# Editing a minibinder against sigma-70

The target was the bacterial RNA polymerase subunit sigma-70, which directs the polymerase to promoters. The chain used here may represent only one domain.

Its binding site lay almost entirely on helices, with hydrophobic patches near either end of the sequence and many charged and polar side chains around them. The starting minibinder, 64 residues long, laid two helices across this surface. All structures and binding effects described here came from a prediction model, not from laboratory measurements.

Target sequence: MVRKELEQEFLNQLTSNEDMVHKICNIYASSYEEKQDLKQEIIYQLWRSYPSFRGESKFQTWMYRVALNTALYFNRNKPLLTTDLRNIQIEEDNSLKELKEELQKLYRAIRTLNQIDRAIIFLYLERHGYEEIGNIVGITAKNVGVRIVRIKDKLKQLILNQD

Starting binder: MKISELEFLRALVEYYEMKNAGDDSEELKEKKKKIVDYFDEREAEKIKKNIKKDLEEFKKILKD

A model of the two together, with the target as the first chain:
């Protein structure tokens, strides 16, 4: 397969799954700069691995594993949290601003979870079953179910107890 | 609008190749800016499109 055809095939798959990458970045990074850097790293690692992946497993399962492993590594090497004000949008629509703030409250709550529990709740929100989640994160489906109940309870407490 | 998806992917690959080779030139900074601009254009559009959907999904899951 010529390089341009491989690149286009990858981009078609990436575009079909961009929401997944966006959500992982919100879960594993907090500042605009961190999210941008993580997104770059995820896409690069997916591209590097794409030729060896082709043809055998489901693209989404492979993509989740690469993206989540990249995010876990990215967090371990992350510098001190920065508040980068360069990315603040001036004069946004007020209704959109309120929705953004509400969504960021949810992401902040998820970011209080340990790294594996973040992956579990993310995959659950993506509508994956317990067995599939367990295969991706490396635990039993029964353990996934127990953790999801605990995670949902913790997130409800954090969100209800926030300002 | 500014660059295609293909141009973006190639710029991303070149950026990491240069960075991994220890490049610290103005060209590396220009490639980074291209990548940043591409993300900014795409991110703004996607946030508007998906934010209500994401909130509804979160709320539904937490109500179970």

Each candidate was made from, and compared with, the working design, meaning the best binder up to that point.

## Leu9His

Leu9, on the binder's first helix, nestled among the target's Glu7, Phe10, Leu11 and Trp47. The predicted effect of histidine on affinity was severely detrimental. The candidate could not be placed reliably on the target, so there were no new contacts to read. A polar ring probably suited this largely oily pocket poorly, and leucine stayed.

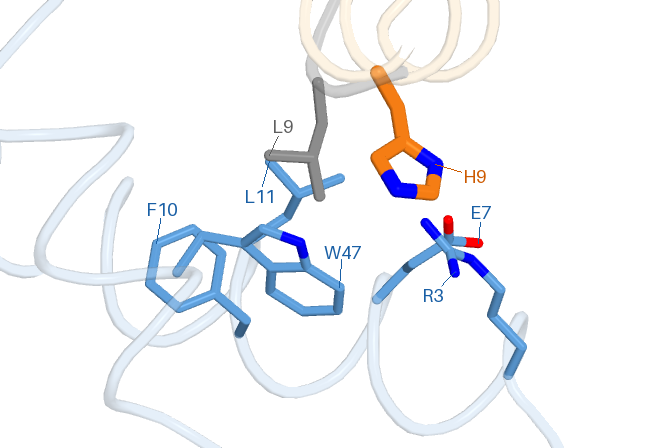
Leu9His laid onto the earlier design's pose, with the old side chain gray, the new one orange, and target Arg3, Glu7, Phe10, Leu11 and Trp47 blue. Dashes in these pictures mark polar contacts in a single prediction; the description keeps to bonds found in a majority of the models.

## Leu62Asp

Near the end of the second helix, binder Leu62 touched target Leu155 and Lys156, and its backbone hydrogen-bonded to that lysine. Carrying aspartate, the binder was predicted to bind worse than the working design. Asp62 found no lasting partner, which suggested that a nearby lysine could not make up for lost hydrophobic contact. The edit was dropped.

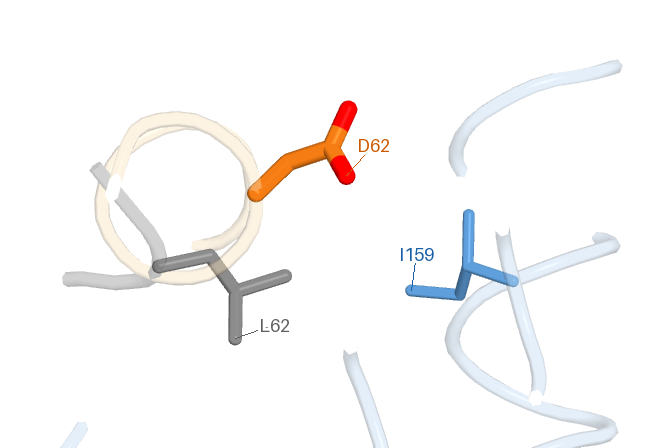
Leu62Asp near target Ile159, with the old binder laid onto the new pose.

## Ile51Met

Binder Ile51 rested against target Leu99, Lys100 and Leu103. With methionine there, recognition of the target was expected to continue essentially unaltered. Met51 kept all three contacts and also reached target Leu96, but the cost of ordering a flexible chain may have offset that gain. Isoleucine remained.

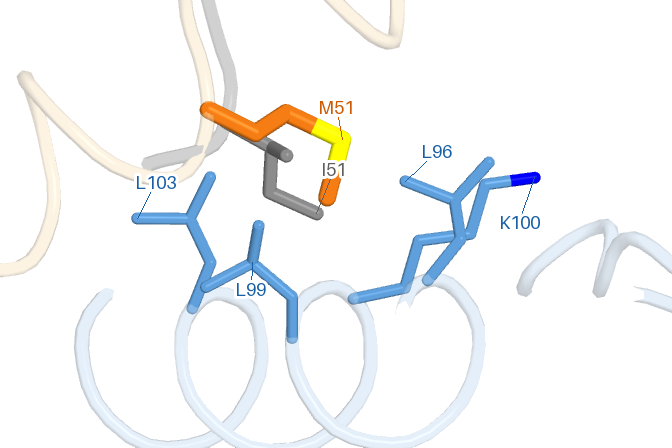
Ile51Met beside target Leu96, Leu99, Lys100 and Leu103.

## Glu43His + Phe58Ile

Binder Glu43 formed a salt bridge with target Lys39, while binder Phe58 lay against target Leu103, Leu106, Tyr107, Ile110 and Leu125. From what the model said, the pair of edits likely diminished binding.

His43 only grazed target His22, and Ile58 retained just Leu106 and Leu125 of the ring's five partners. The broken charge pair, the emptier hydrophobic patch or both could have been responsible. Neither edit was kept.

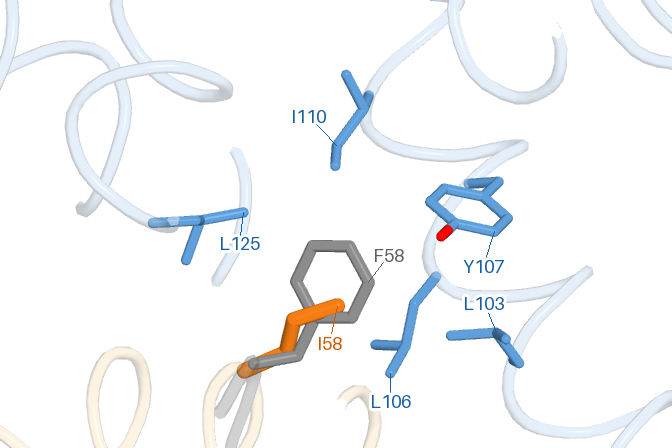
Phe58Ile among target Leu103, Leu106, Tyr107, Ile110 and Leu125.

## Glu43Tyr

Here the binder's Glu43, partner of target Lys39, changed alone. According to the prediction, tyrosine made the binder no better or worse at holding the target. Its ring leaned on target Glu18 and Lys39, so packing perhaps stood in for the missing salt bridge. The working design kept glutamate.

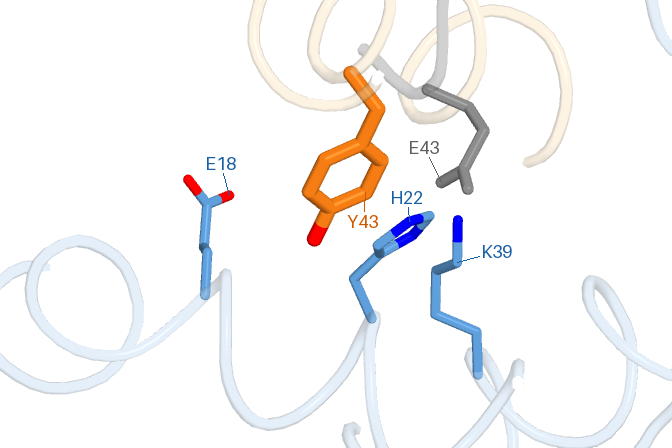
Glu43Tyr with target Glu18, His22 and Lys39.

## Asn20Lys

Asn20, on the binder's first helix, only brushed target Tyr44. The computed verdict on lysine was that it stabilized binding, and this candidate became the working design.

Lys20 itself made no persistent contact with the target. Far away, binder Glu57 switched its salt bridge from target Lys23 to Arg127, and binder Asp40 and Glu43 settled against target Tyr32 and His22, respectively, while some packing on target Leu103 was lost. The contacts offered no clear explanation for the gain.

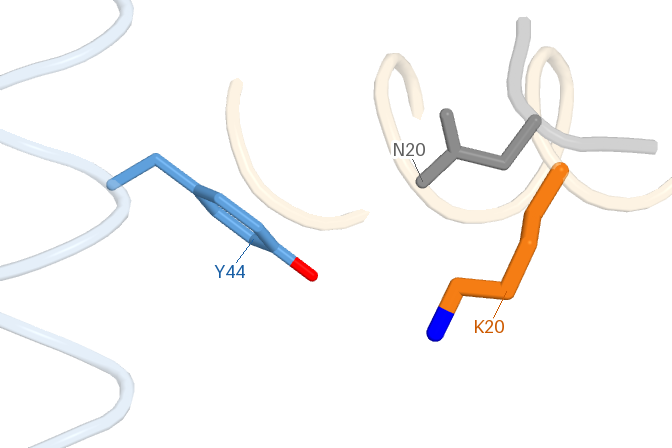
Asn20Lys near target Tyr44.

## Leu12Trp + Leu55Ile

Binder Leu12 sat against target Gln40, Ile43 and Tyr44, and binder Leu55 against target Leu99, Glu102 and Leu103. The modelled effect of the two edits on affinity was strongly detrimental, and both were discarded.

Trp12 touched target Lys39 in place of Tyr44, while Ile55 kept leucine's partners and added target Leu106. Binder Leu6 and Leu9 lost target Leu11, and binder Phe8 lost target Ile43. The bulky tryptophan may have pried the first helix away, although neither edit was tried alone.

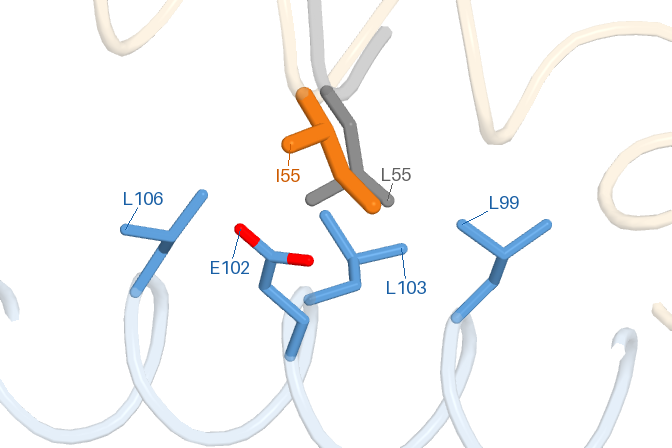
Leu55Ile against target Leu99, Glu102, Leu103 and Leu106.

## Phe39Leu

The ring of binder Phe39 spanned target Gln36, Lys39, Gln40 and Ile43. Carrying leucine instead, the binder was predicted to bind better than the working design, and the edit was carried forward.

Leu39 touched only target Lys39 and Gln40. Meanwhile, binder Tyr16 traded a hydrogen bond to target Gln40 for one to the backbone of target Glu41. A smaller side chain may have let the helices sit more comfortably on this mostly polar stretch.

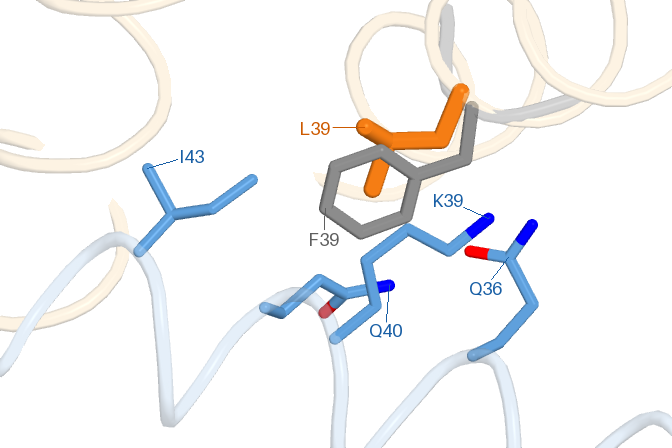
Phe39Leu beside target Gln36, Lys39, Gln40 and Ile43.

## Leu55Gly

Binder Leu55 still contacted target Leu99, Glu102 and Leu103. With glycine in its place, recognition was expected to deteriorate. Gly55 held none of those contacts. Glycine removes hydrophobic surface and tends to loosen helices, and either could have mattered here. Leucine was retained.

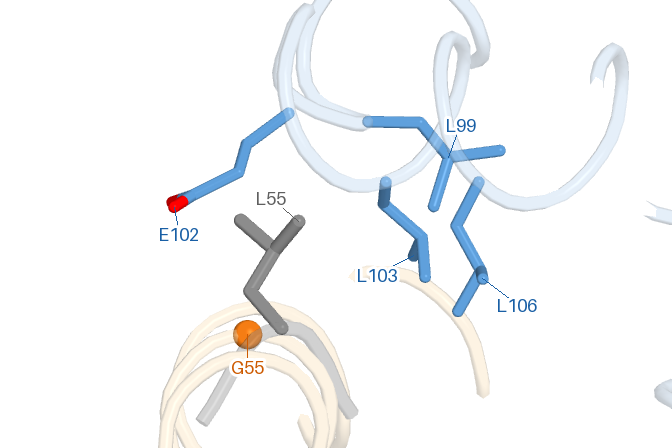
Leu55Gly facing target Leu99, Glu102, Leu103 and Leu106.

## Leu9Ala

This edit shortened binder Leu9 within the pocket of target Glu7, Phe10, Leu11 and Trp47. By the model's account, it likely diminished binding greatly, and it was set aside. As with histidine, no dependable bound arrangement emerged. Since alanine is nonpolar and favors helices, the pocket apparently needed leucine's bulk as well.

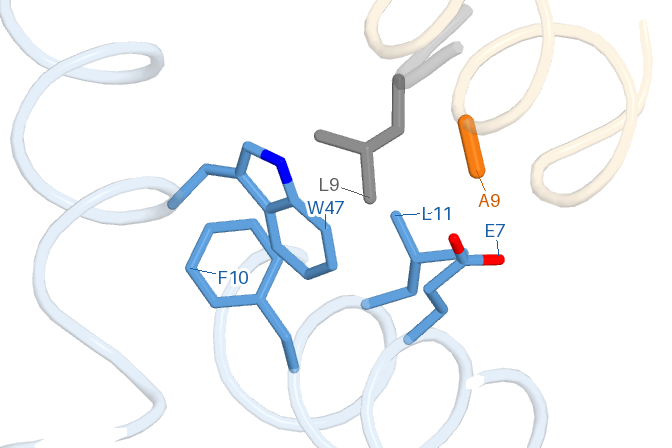
Leu9Ala among target Glu7, Phe10, Leu11 and Trp47.

## Asp54Asn + Leu62Ile

Binder Asp54 made a salt bridge to target Lys23 but sat near the similarly negative target Asp19. Binder Leu62 touched target Leu155, its backbone hydrogen-bonding to target Lys156. In the prediction, the two edits left the binder about equally good at holding the target, and neither was adopted.

Asn54 hydrogen-bonded to both target Asp19 and Lys23, while Ile62 lay against target Leu155 and Lys156. Removing the charge plausibly surrendered an attraction along with a repulsion.

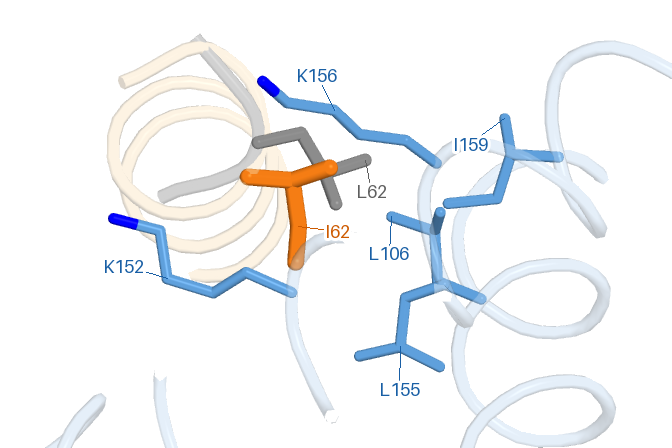
Leu62Ile, from the paired edit, with target Leu106, Lys152, Leu155, Lys156 and Ile159.

## Leu62Ile

The next candidate changed only binder Leu62, the neighbor of target Leu155 and Lys156. The computed verdict was neutral for binding, so leucine stayed. Ile62 again packed against both residues. Together with the aspartate result, this suggested that hydrophobic character mattered more here than exact branching.

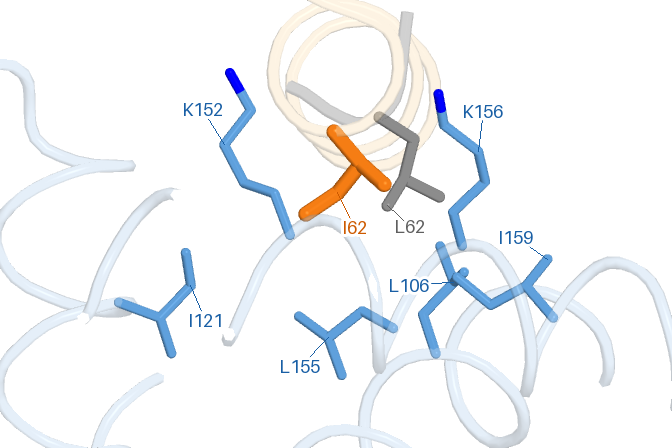
Leu62Ile with target Leu106, Ile121, Lys152, Leu155, Lys156 and Ile159.

## Asp64Asn

Asp64, the binder's terminal residue, lay beyond the helix and just skimmed target Lys152 and Lys156. No effect on affinity was expected from asparagine. Asn64 gained a hydrogen bond from its backbone to target Lys152, but such a bond may be worth little at a mobile chain end. The edit was not kept.

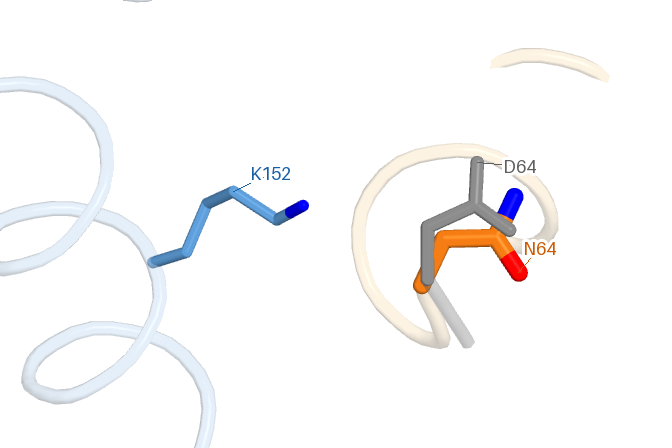
Asp64Asn next to target Lys152.

## Val36Asn + Lys63Leu

Binder Val36 touched target Gln36, whereas binder Lys63 had no consistent target partner. Carrying both edits, the binder was predicted to bind better than the working design, and it took over that role.

Asn36 stayed against target Gln36, made a backbone hydrogen bond with it, and hydrogen-bonded to target Gln40, which binder Lys32 released. Leu63 lay along target Lys156. Binder Glu43 also gained a hydrogen bond to target Asn26 and a salt bridge to target Lys35. An amide plausibly suited the glutamines, and leucine the lysine's hydrocarbon stem, but their contributions could not be separated.

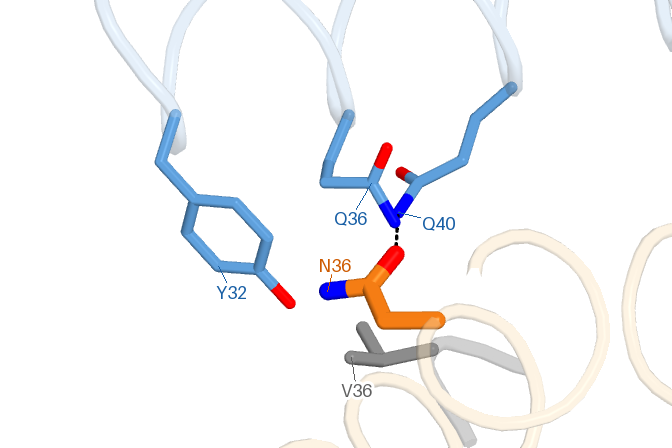
Val36Asn with target Tyr32, Gln36 and Gln40.

## Glu5Met + Arg42Asn

Binder Glu5 leaned on target Leu11, and binder Arg42 lay against target Glu18 in a salt bridge. With both replaced, recognition was expected to deteriorate sharply.

Met5 kept target Leu11 and added Leu14, but Asn42 was left without a partner, and binder Glu43 lost target His22 and Asn26. Disruption of this polar network was a plausible cause, though the methionine could not be ruled out. Both edits were dropped.

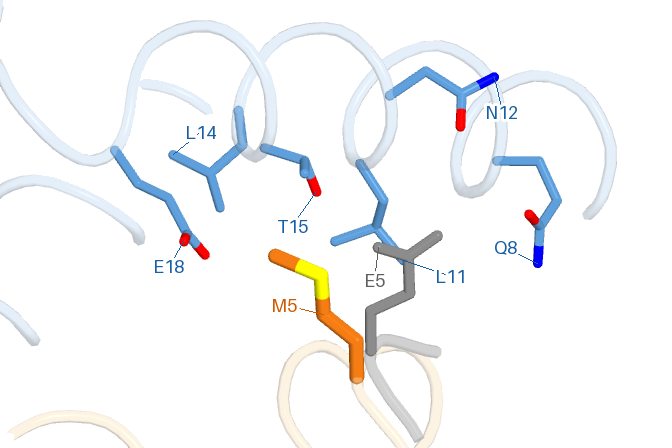
Glu5Met near target Gln8, Leu11, Asn12, Leu14, Thr15 and Glu18.

## Arg42Lys + Ile51Leu

Binder Arg42 paired with target Glu18, and binder Ile51 contacted target Leu99, Lys100 and Leu103. According to the prediction, these edits made the binder worse at holding the target, and neither went forward.

Lys42 preserved the salt bridge without arginine's packing, and Leu51 added target Leu96. Binder Glu43 lost its links to target Asn26 and Lys35. Charge alone may have been insufficient at binder position 42, or leucine may have fitted position 51 less well than isoleucine or methionine.

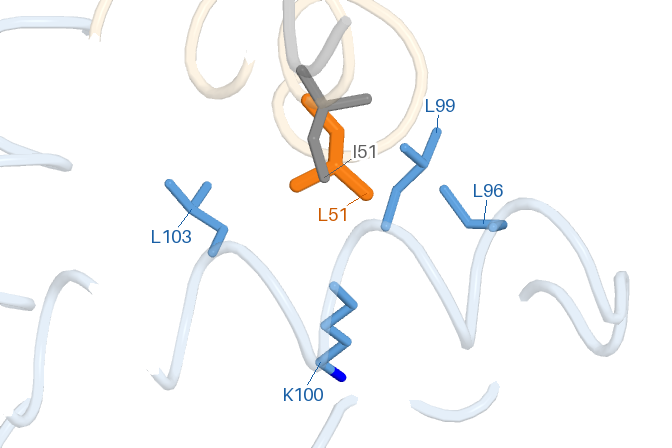
Ile51Leu beside target Leu96, Leu99, Lys100 and Leu103.

## Ile47Leu

Binder Ile47 rested on target Lys100. The model's verdict on leucine was neutral for binding. Leu47 met the same lysine, whose flexible stem could presumably accommodate either shape. Isoleucine remained.

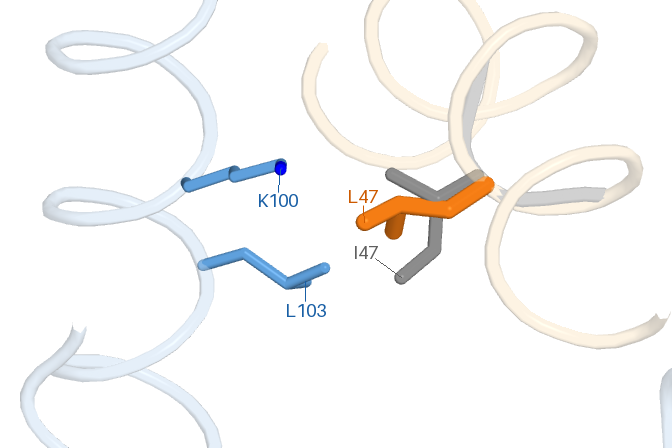
Ile47Leu near target Lys100 and Leu103.

## The resulting design

The best design overall carried Asn20Lys + Val36Asn + Phe39Leu + Lys63Leu. It was predicted to bind far better than the starting binder, and its interface was modelled with confidence.

Final binder: MKISELEFLRALVEYYEMKKAGDDSEELKEKKKKINDYLDEREAEKIKKNIKKDLEEFKKILLD

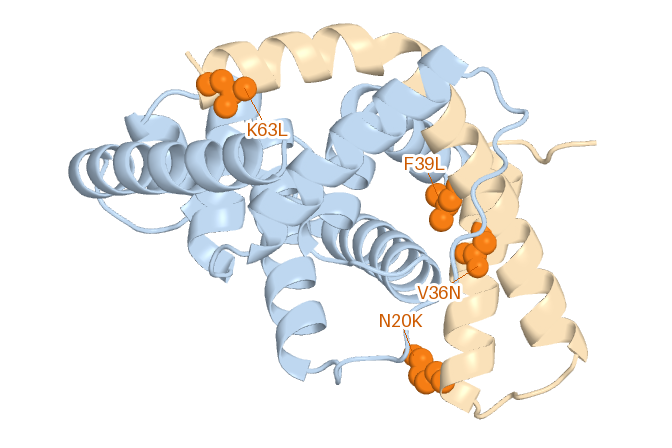
The whole final complex, with the target pale blue, the binder pale orange, and side chains that differ from the start as orange spheres.

## What this target wants from a binder

The predictions favored hydrophobic anchors on both binder helices. The clearest was Leu9, in the pocket by target Phe10, Leu11 and Trp47. On the second helix, binder Ile51, Leu55, Phe58 and Leu62 covered the target's leucine-rich surface. Methionine at 51, isoleucine at 62 and leucine at nearby 47 were tolerated without benefit.

Between the anchors, the favored design was largely polar: binder Asn36 met target Gln36 and Gln40, binder Arg42 paired with target Glu18, and binder Glu43 reached target Lys35 and Lys39, although tyrosine had served as well there in an earlier design. Leucine was preferred to phenylalanine at binder position 39, and lysine to asparagine at 20, the latter for no evident reason. The binder's Asn36 and Leu63 were supported only as a pair.

Above all, the predictions argued against shrinking an anchor or making it polar, as with alanine or histidine at binder position 9, glycine at 55 and aspartate at 62. Paired edits also counselled caution, less conclusively, about enlarging the binder's Leu12, trimming its Phe58 or replacing its Arg42.